The target is the bacterial molecular chaperone Tir.

Target sequence: MKTGQDIEGYLIKMGVSYDELGADTWMIRDYEEHVENLVVTLNDPVVLFSVKLADIPDGCDRLRLYEELLRLNAAEMVHGAYGLEGNSIVATDTLQAENLDFNEFQASVDALNLSITTHYRRLAPFLSRGPKAKA

Starting nanobody, numbered sequentially along the chain: QVQLQESGGGLVQPGGSLRLSCAASGDIFSFFLTGWYRQSPGKQRELVATINRNGKTSHVYSVKGRFTISRENAKNAWYLQMNSLKPEDTGVYYCHAFSISRGESWGQGTQVTVSS

Folding the sequences together gives this model.
């Protein structure tokens, strides 16, 4: 079984800056790219990863946005999924804590970063306020 | 912006009890973490206790067994029951909330003084 000390050990080995938030929750700050606040939670028997992709602006076509997110979940996510938290799009991934090792832990963090970077451009038209369609 | 307001601080004798409350101006379900920090004179603000929206808690060693955090999502509030208070517990206590979508929110603080 993994403990909070095991998870913190992985964070130290990655060499990332992080905050300990309590209740087996850590926040990775300023990971190399534009992933600023990646949250890791040990909730036995799983480790949860969560990161914000974007806030949903007023005036965007939410129906089209949500459909695109669902299509990405079905077709372009090897692990994890996009979802909503409040008025934000988040990406999450879940690993079994039993027999989790550092390579798997690091791979999940890296995969979420890559997914957000790749899909943010794909989602950008849906995150814009209504297009200049007044013509 | 959710605003946080502490209450329940005051002056108490060593061995006594206080119950702090944090009331939020809006829905707190989206805050994954809620908690309490304290700042003693001349020291840095330190974490005291945390509770997530699923009820998982943690307490720092110096208060474990004496302090109990609890959370009522339906009432948009969380609490810190402080028993067996010691002079070293004296300080300003701040409620704190965090979520990935909203970031951090802090209260203004409530004074707790433990002295004869």
């Amino acid at each position: 079984m993994k403990t909070g000390q095991d998870i913190e050990g992985y964070l130290i080995k990655m060499g990332v800056s992080y905050d300990e938030l309590g209740a087996d929750t850590w926040m990775i700050r300023d990971y190399e790219e534009h992933v600023e606040n990646l949250v890791v939670t040990l909730n036995d028997p799983v480790v949860l990863f969560s990161v914000k992709l974007a806030d949903i602006p007023d005036g965007c076509d939410r129906l089209r946005l949500y459909e695109e997110l669902l299509r990405l979940n079905a077709a372009e996510m090897v692990h994890g999924a996009y979802g909503l938290e409040g008025n934000s799009i988040v990406a999450t991934d879940t690993l079994q804590a039993e027999n989790l090792d550092f390579n798997e832990f690091q791979a999940s963090v890296d995969a979420l970063n890559l997914s957000i970077t790749t899909h943010y451009r794909r989602l950008a038209p849906f995150l814009s306020r209504g297009p200049k369609a007044k013509a | 912006q959710v605003q946080l307001q502490e209450s329940g601080g005051g002056l108490v004798q060593p061995g006594g009890s206080l119950r702090l409350s944090c009331a939020a101006s809006g829905d707190i379900f989206s805050f994954f973490l809620t908690g309490w920090y304290r700042q003693s004179p001349g020291k840095q603000r330190e974490l005291v206790a945390t509770i997530n929206r699923n009820g998982k808690t943690s307490h720092v060693y110096s208060v474990k067994g004496r302090f109990t955090i609890s959370r009522e999502n339906a009432k948009n509030a969380w609490y810190l029951q402080m028993n067996s208070l010691k002079p070293e517990d004296t300080g300003v206590y701040y409620c704190h909330a965090f979520s990935i979508s909203r970031g951090e929110s802090w209260g203004q603080g409530t004074q707790v003084t433990v002295s004869s």

All structures here are computed, so every effect on binding is a prediction rather than a measurement.

Round 1. What happens when the nanobody gets T to I at position 50, F to Y at 98 and I to L at 100?

Result: Computed binding goes down. In the starting binder, T50 rests on Tir's G22, F98 meets its L21, M27 and V39, and I100 lies against its V39 and the strand from S50 to K52. The variant cannot be placed reliably on the target, so there are no new contacts to explain the loss.

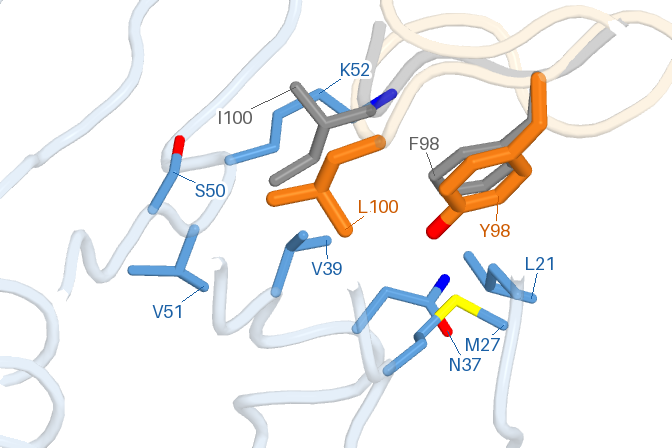
I to L at 100 and F to Y at 98, overlaid on the earlier pose, with old side chains gray, new ones orange and Tir residues such as M27, V39 and K52 blue. Throughout, dashed lines are the polar contacts of just the one model drawn; the text goes by what most predictions agree on, which may be fewer bonds.

Round 2. How does the starting design take L to N at position 33, T to F at 50, K to Y at 56 and S to K at 101?

Result: The swaps are predicted to destabilize the complex, and no dependable binding mode emerges. Binder L33 had offered a nonpolar surface to Tir's L21 and T25, while K56 formed a salt bridge with Tir's D24. Giving up either could contribute, but the four effects cannot be separated.

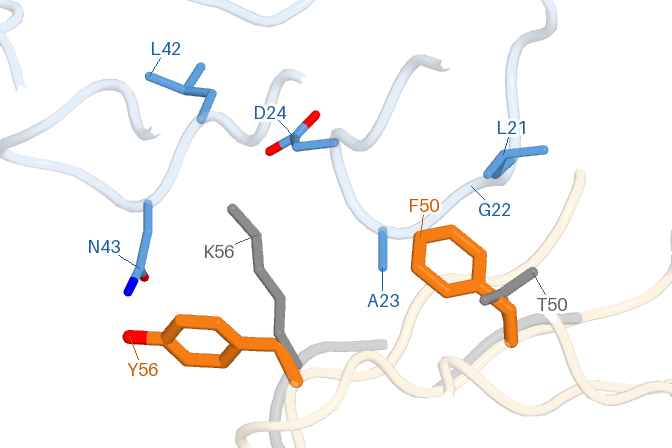
K to Y at 56 and T to F at 50, overlaid on the earlier pose near Tir's G22 and D24.

Round 3. What does I to V at position 100 do alone?

Result: It is expected to enhance affinity, and this variant becomes the running best. Valine keeps the same Tir partners for this CDR3 position: V39, S50, V51 and K52. It branches like isoleucine but has one carbon fewer, so it may fit more comfortably, though the contacts themselves show no reason for the gain.

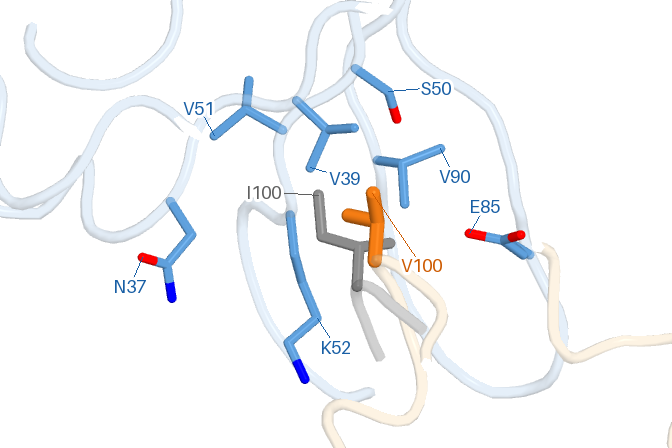
I to V at 100, among Tir's V39, S50, V51 and K52.

Round 4. What about S to I at position 30, in CDR1?

Result: The modelled interface deteriorates. Isoleucine leans on Tir's E85, which serine only grazed, but binder T50 and S58 lose their hydrogen bonds to the target backbone at L21 and A23, respectively. The local gain seems to be outweighed by losses in another loop.

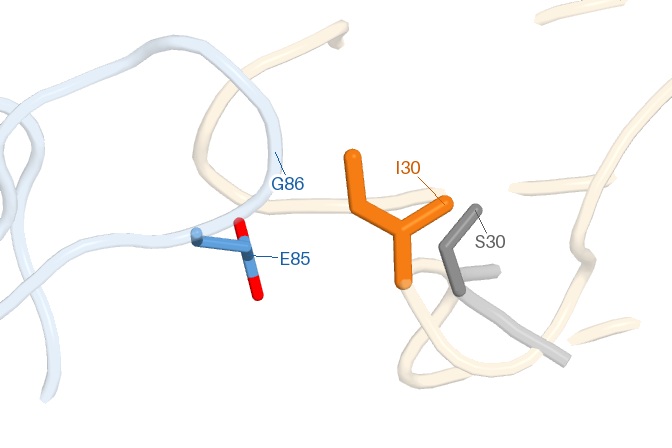
S to I at 30, beside Tir's E85 and G86.

Round 5. What comes of N to W at position 52, N to T at 54, K to Y at 56 and S to R at 101?

Result: Computed binding drops sharply, leaving no trustworthy pose. Binder K56 had held Tir's D24 and the backbone of L42, and S101 made backbone hydrogen bonds with Tir's K52 and E85. The lost charge at 56 and the added bulk at 52 and 101 are all plausible causes.

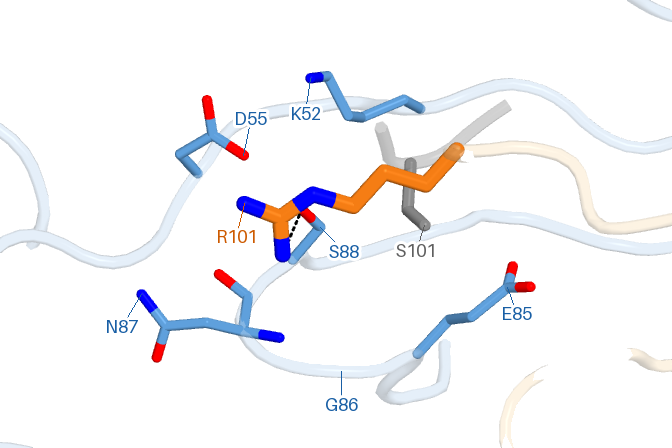
S to R at 101, near Tir's K52, D55 and E85.

Round 6. How does S to I at position 30 fare alongside F to H at 32, L to I at 33 and N to G at 54?

Result: The set is predicted to stabilize the complex, and all four swaps carry forward. Where binder F32 lay against Tir's T25 and T41, H32 meets V39 and S50, its polar ring able to supply the new hydrogen bond to S50. Binder I30 contacts Tir's E85, I33 keeps L21 but leaves T25, and G54 brushes N43.

Elsewhere, binder N52 and S101 gain hydrogen bonds to Tir's A23 backbone and E85, while T50, K56 and S58 lose theirs to the target backbone. Since I30 hurt alone, the benefit probably comes from its companions or from the combination.

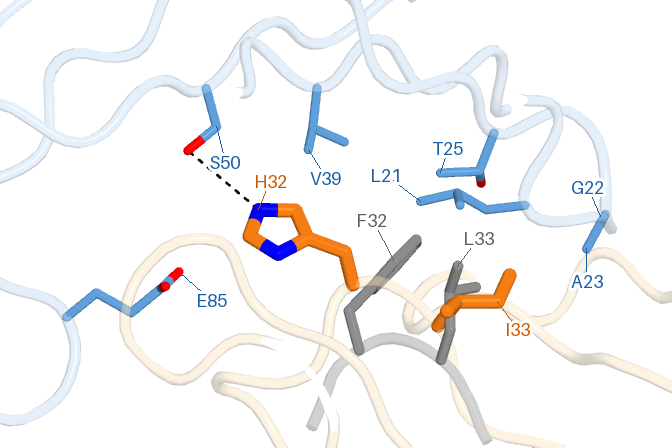
L to I at 33 and F to H at 32, with Tir's L21, T25, V39 and S50.

Round 7. What is the effect of S to D at position 58, in CDR2?

Result: Computed binding holds about level, and the running best keeps serine. Both side chains sit against Tir's A23, and the new negative charge finds no evident partner.

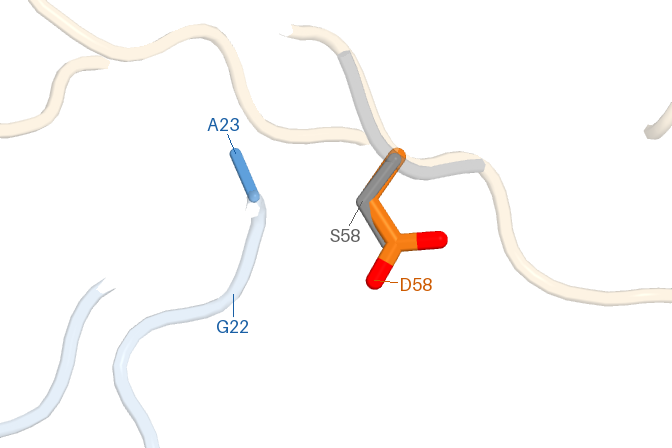
S to D at 58, next to Tir's G22 and A23.

Round 8. What follows from G to S at position 54, T to L at 57, V to L at 100 and S to I at 101?

Result: These swaps are expected to reduce affinity greatly. Binder L100 reaches Tir's V51, K52 and V90 but leaves V39, and I101 adds contact with Tir's S88 while losing the hydrogen bonds to E85. Binder S54 gains a hydrogen bond to Tir's N43, and position 57 stays peripheral.

Meanwhile, binder H32 lets go of Tir's S50, and I30 no longer presses on E85. The larger CDR3 side chains may be displacing CDR1.

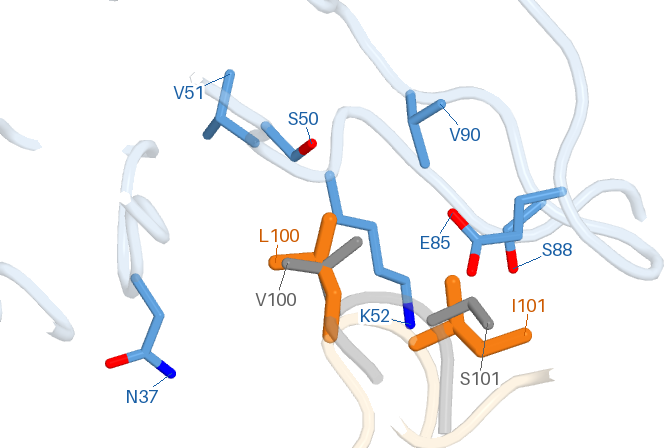
V to L at 100 and S to I at 101, with Tir's K52, E85, S88 and V90.

Round 9. What do F to S at position 29, K to S at 56 and S to A at 101 bring?

Result: Computed binding goes up, and all three join the running best. Binder S56 trades the salt bridge with Tir's D24 for a hydrogen bond. A101 keeps the backbone hydrogen bond to Tir's K52 and still rests on E85, though without hydrogen bonding to it. Position 29 has no lasting target contact either way.

Binder I33 also picks up Tir's G22, and N52 bonds to the backbone of Tir's L42. Smaller side chains may let these other residues settle closer.

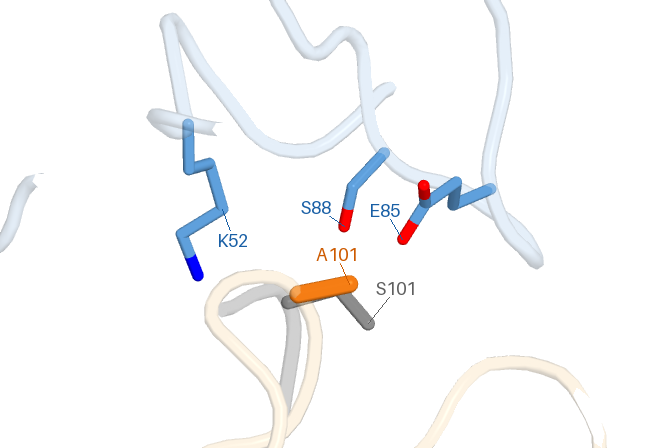
S to A at 101, near Tir's K52, E85 and S88.

Round 10. How does CDR2 respond to N to Y at position 52, G to F at 54 and S to Y at 58?

Result: The modelled interface deteriorates severely, with no convincing placement for the binder. Its N52 had rested on Tir's T41 and hydrogen bonded to the backbone at A23 and L42. Three aromatic rings may be too much for a loop that lies so close to the target.

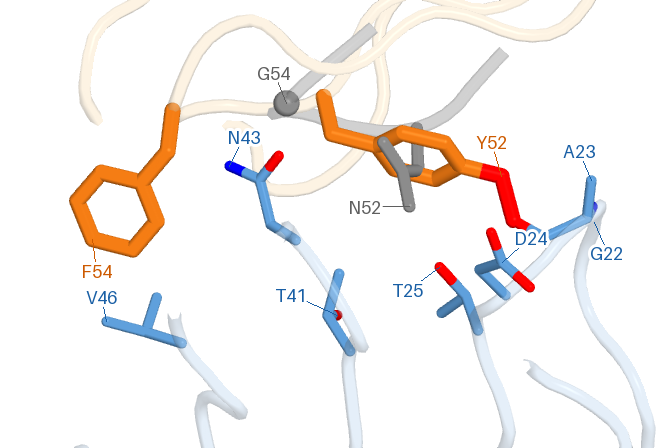
N to Y at 52 and G to F at 54, near Tir's A23, T41 and N43.

Round 11. What happens with T to Y at position 50, S to L at 56 and A to Q at 101?

Result: The trio is predicted to destabilize the complex strongly, and its pose is uncertain. Binder T50 had fitted against Tir's G22 while bonding to the A23 backbone, a spot that may be too tight for tyrosine. Leucine also lacks a hydroxyl to offer Tir's D24.

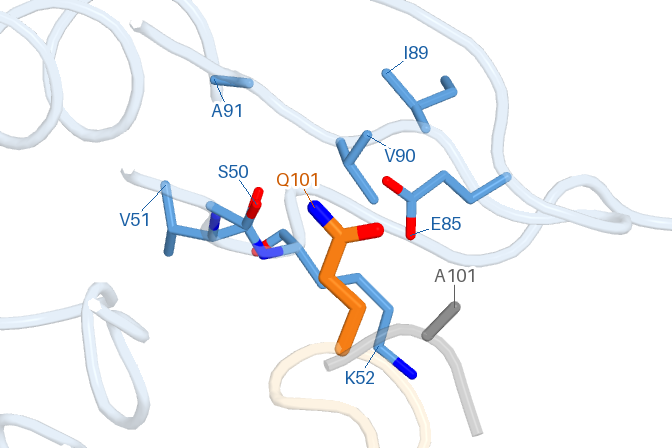
A to Q at 101, overlaid on the earlier pose near Tir's K52, E85 and V90.

Round 12. What about N to D at position 52, R to K at 53, G to I at 54 and V to E at 100?

Result: Expected affinity falls steeply, and the model settles on no clear arrangement. In the running best, R53 forms a salt bridge with Tir's E85, which lysine could in principle keep. The acids look more suspect: D52 lacks asparagine's side-chain hydrogen bond donor, and E100 brings charge to the site by Tir's V39 and V51.

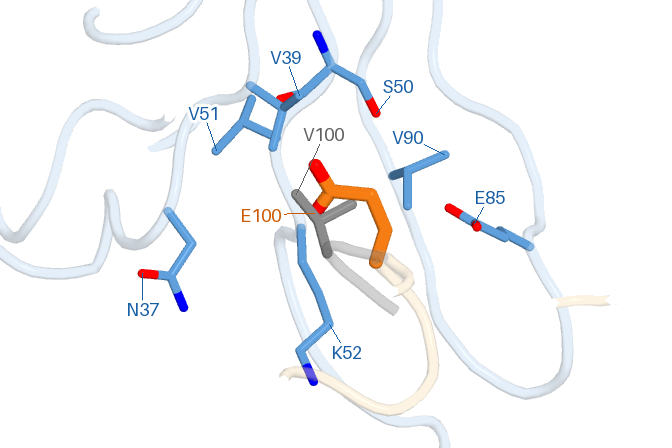
V to E at 100, among Tir's V39, S50, V51 and K52.

Round 13. Where do I to V at position 30, G to K at 54, S to A at 56 and S to T at 58 lead?

Result: Computed binding goes far down. Binder A56 cannot keep the hydrogen bond to Tir's D24, N52 loses Tir's T41 and the L42 backbone, and I33 loses G22. There are gains, as binder V30, K54 and F98 settle against Tir's E85, N43 and V39, and T58 bonds to its A23 backbone. They apparently cannot make up for the disrupted network around CDR2.

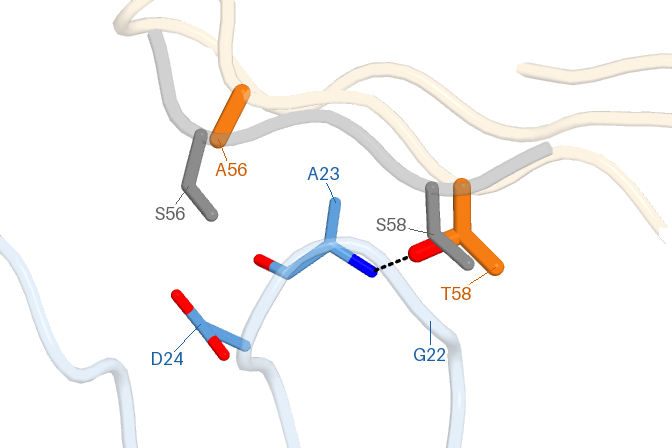
S to T at 58 and S to A at 56, along Tir's G22, A23 and D24.

Round 14. What does S to D at position 58 do on the current running best?

Result: This time it is expected to reduce affinity. Aspartate still touches Tir's A23, but binder I33 and T50 come off G22, and S56 loses its hydrogen bond to Tir's D24. The same swap was neutral in round 7, perhaps because the binder's K56 then offset a negative charge near the target's D24.

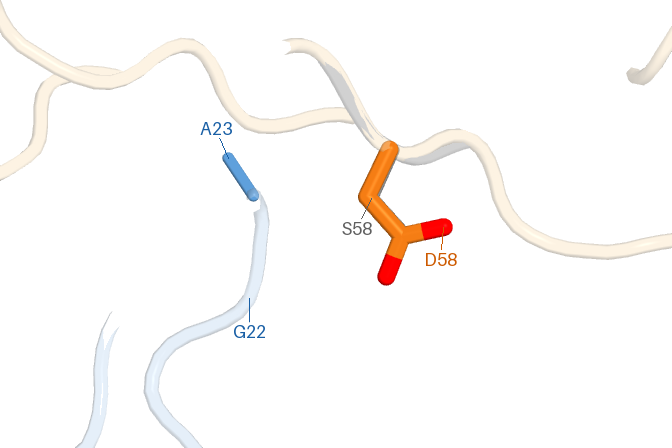
S to D at 58, with Tir's G22 and A23.

Round 15. How do N to R at position 52, G to R at 54 and A to G at 101 play out?

Result: The complex is predicted to be much less stable, and no reliable pose is found. Long arginines are unlikely to reproduce binder N52's close bonds to the Tir backbone, and glycine removes the methyl group beside Tir's E85.

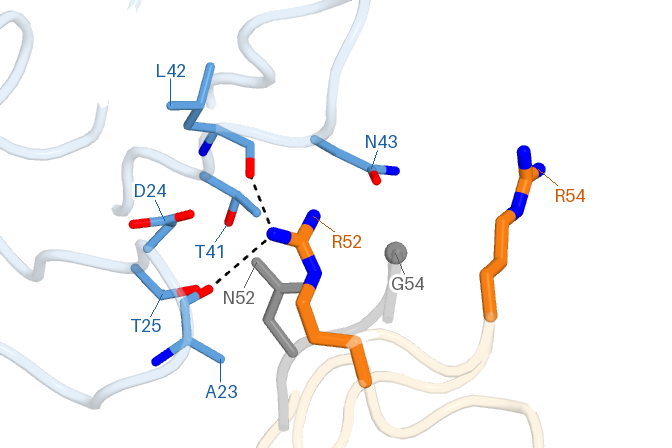
N to R at 52 and G to R at 54, near Tir's A23, D24, T41 and N43.

Round 16. What comes of N to D at position 52, G to H at 54, T to N at 57 and V to Y at 100?

Result: Computed binding falls a long way, with the binder's placement unresolved. Its G54 and T57 had only skimmed Tir, whereas N52 and V100 were closely engaged. Losing the amide at 52 or crowding the valine site with a ring could each be responsible.

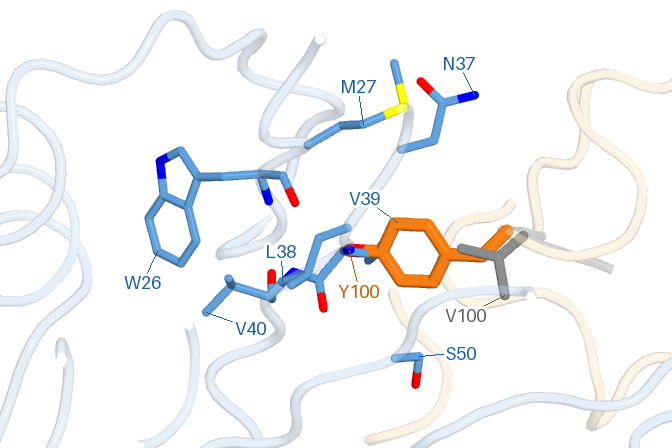
V to Y at 100, overlaid on the earlier pose near Tir's M27, N37 and V39.

Round 17. What is the effect of T to L at position 50, S to R at 58 and F to Y at 98?

Result: The modelled interface deteriorates greatly. Binder L50 and R58 still meet Tir's G22 and A23, but threonine's hydrogen bond to the A23 backbone is gone, and binder I33 loses both of those target residues. Where F98 nestled against Tir's L21 and M27, Y98 only grazes M27, N37 and V39. Its hydroxyl may suit this greasy patch poorly, which would also fit round 1.

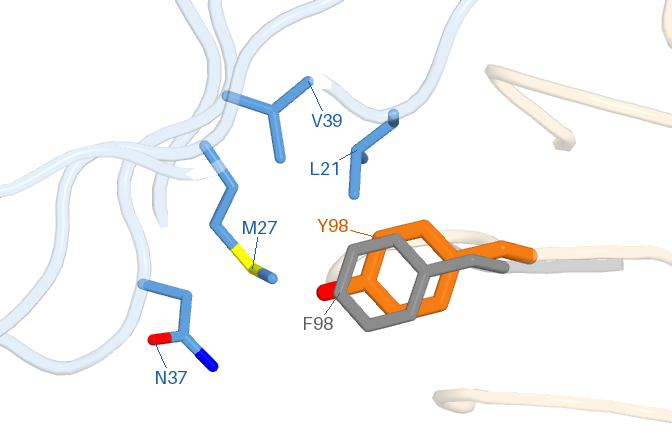
F to Y at 98, with Tir's L21, M27, N37 and V39.

The best design overall is the one from round 9, which also carries the swaps of rounds 3 and 6. It is predicted to bind far better than the start, with moderate confidence in the modelled interface.

Its sequence: QVQLQESGGGLVQPGGSLRLSCAASGDISIFHITGWYRQSPGKQRELVATINRGGSTSHVYSVKGRFTISRENAKNAWYLQMNSLKPEDTGVYYCHAFSVARGESWGQGTQVTVSS

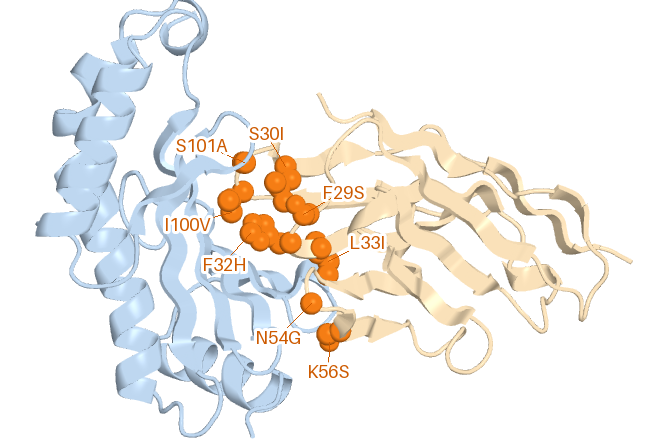
The whole final complex, with Tir pale blue, the binder pale orange and side chains that differ from the start as orange spheres.

So what does Tir want from a binder? The predictions favor nonpolar side chains of the right size on its strands: isoleucine at binder position 33 against Tir's L21 to A23, phenylalanine at 98 against L21 and M27, and valine at 100 against V39 and S50 to K52. Valine is the only gain shown by a single swap. Binder H32 adds contact with Tir's V39, R53 pairs with its E85, and a small residue at 101 leaves the backbone bonded to its K52.

Along Tir's G22 to D24 and T41 to L42, the predictions favor short polar side chains. Binder T50, N52 and S56 supply the hydrogen bonds, with glycine at 54 and serine at 58 alongside. They disfavor bulk at 50, 52, 54 and 101, an acid at 52 or 58, tyrosine at 98, and larger or charged residues at 100. Most of these warnings come from swaps made in groups, and the acid at 58 shows that the same residue can be harmless or costly depending on the rest of the binder.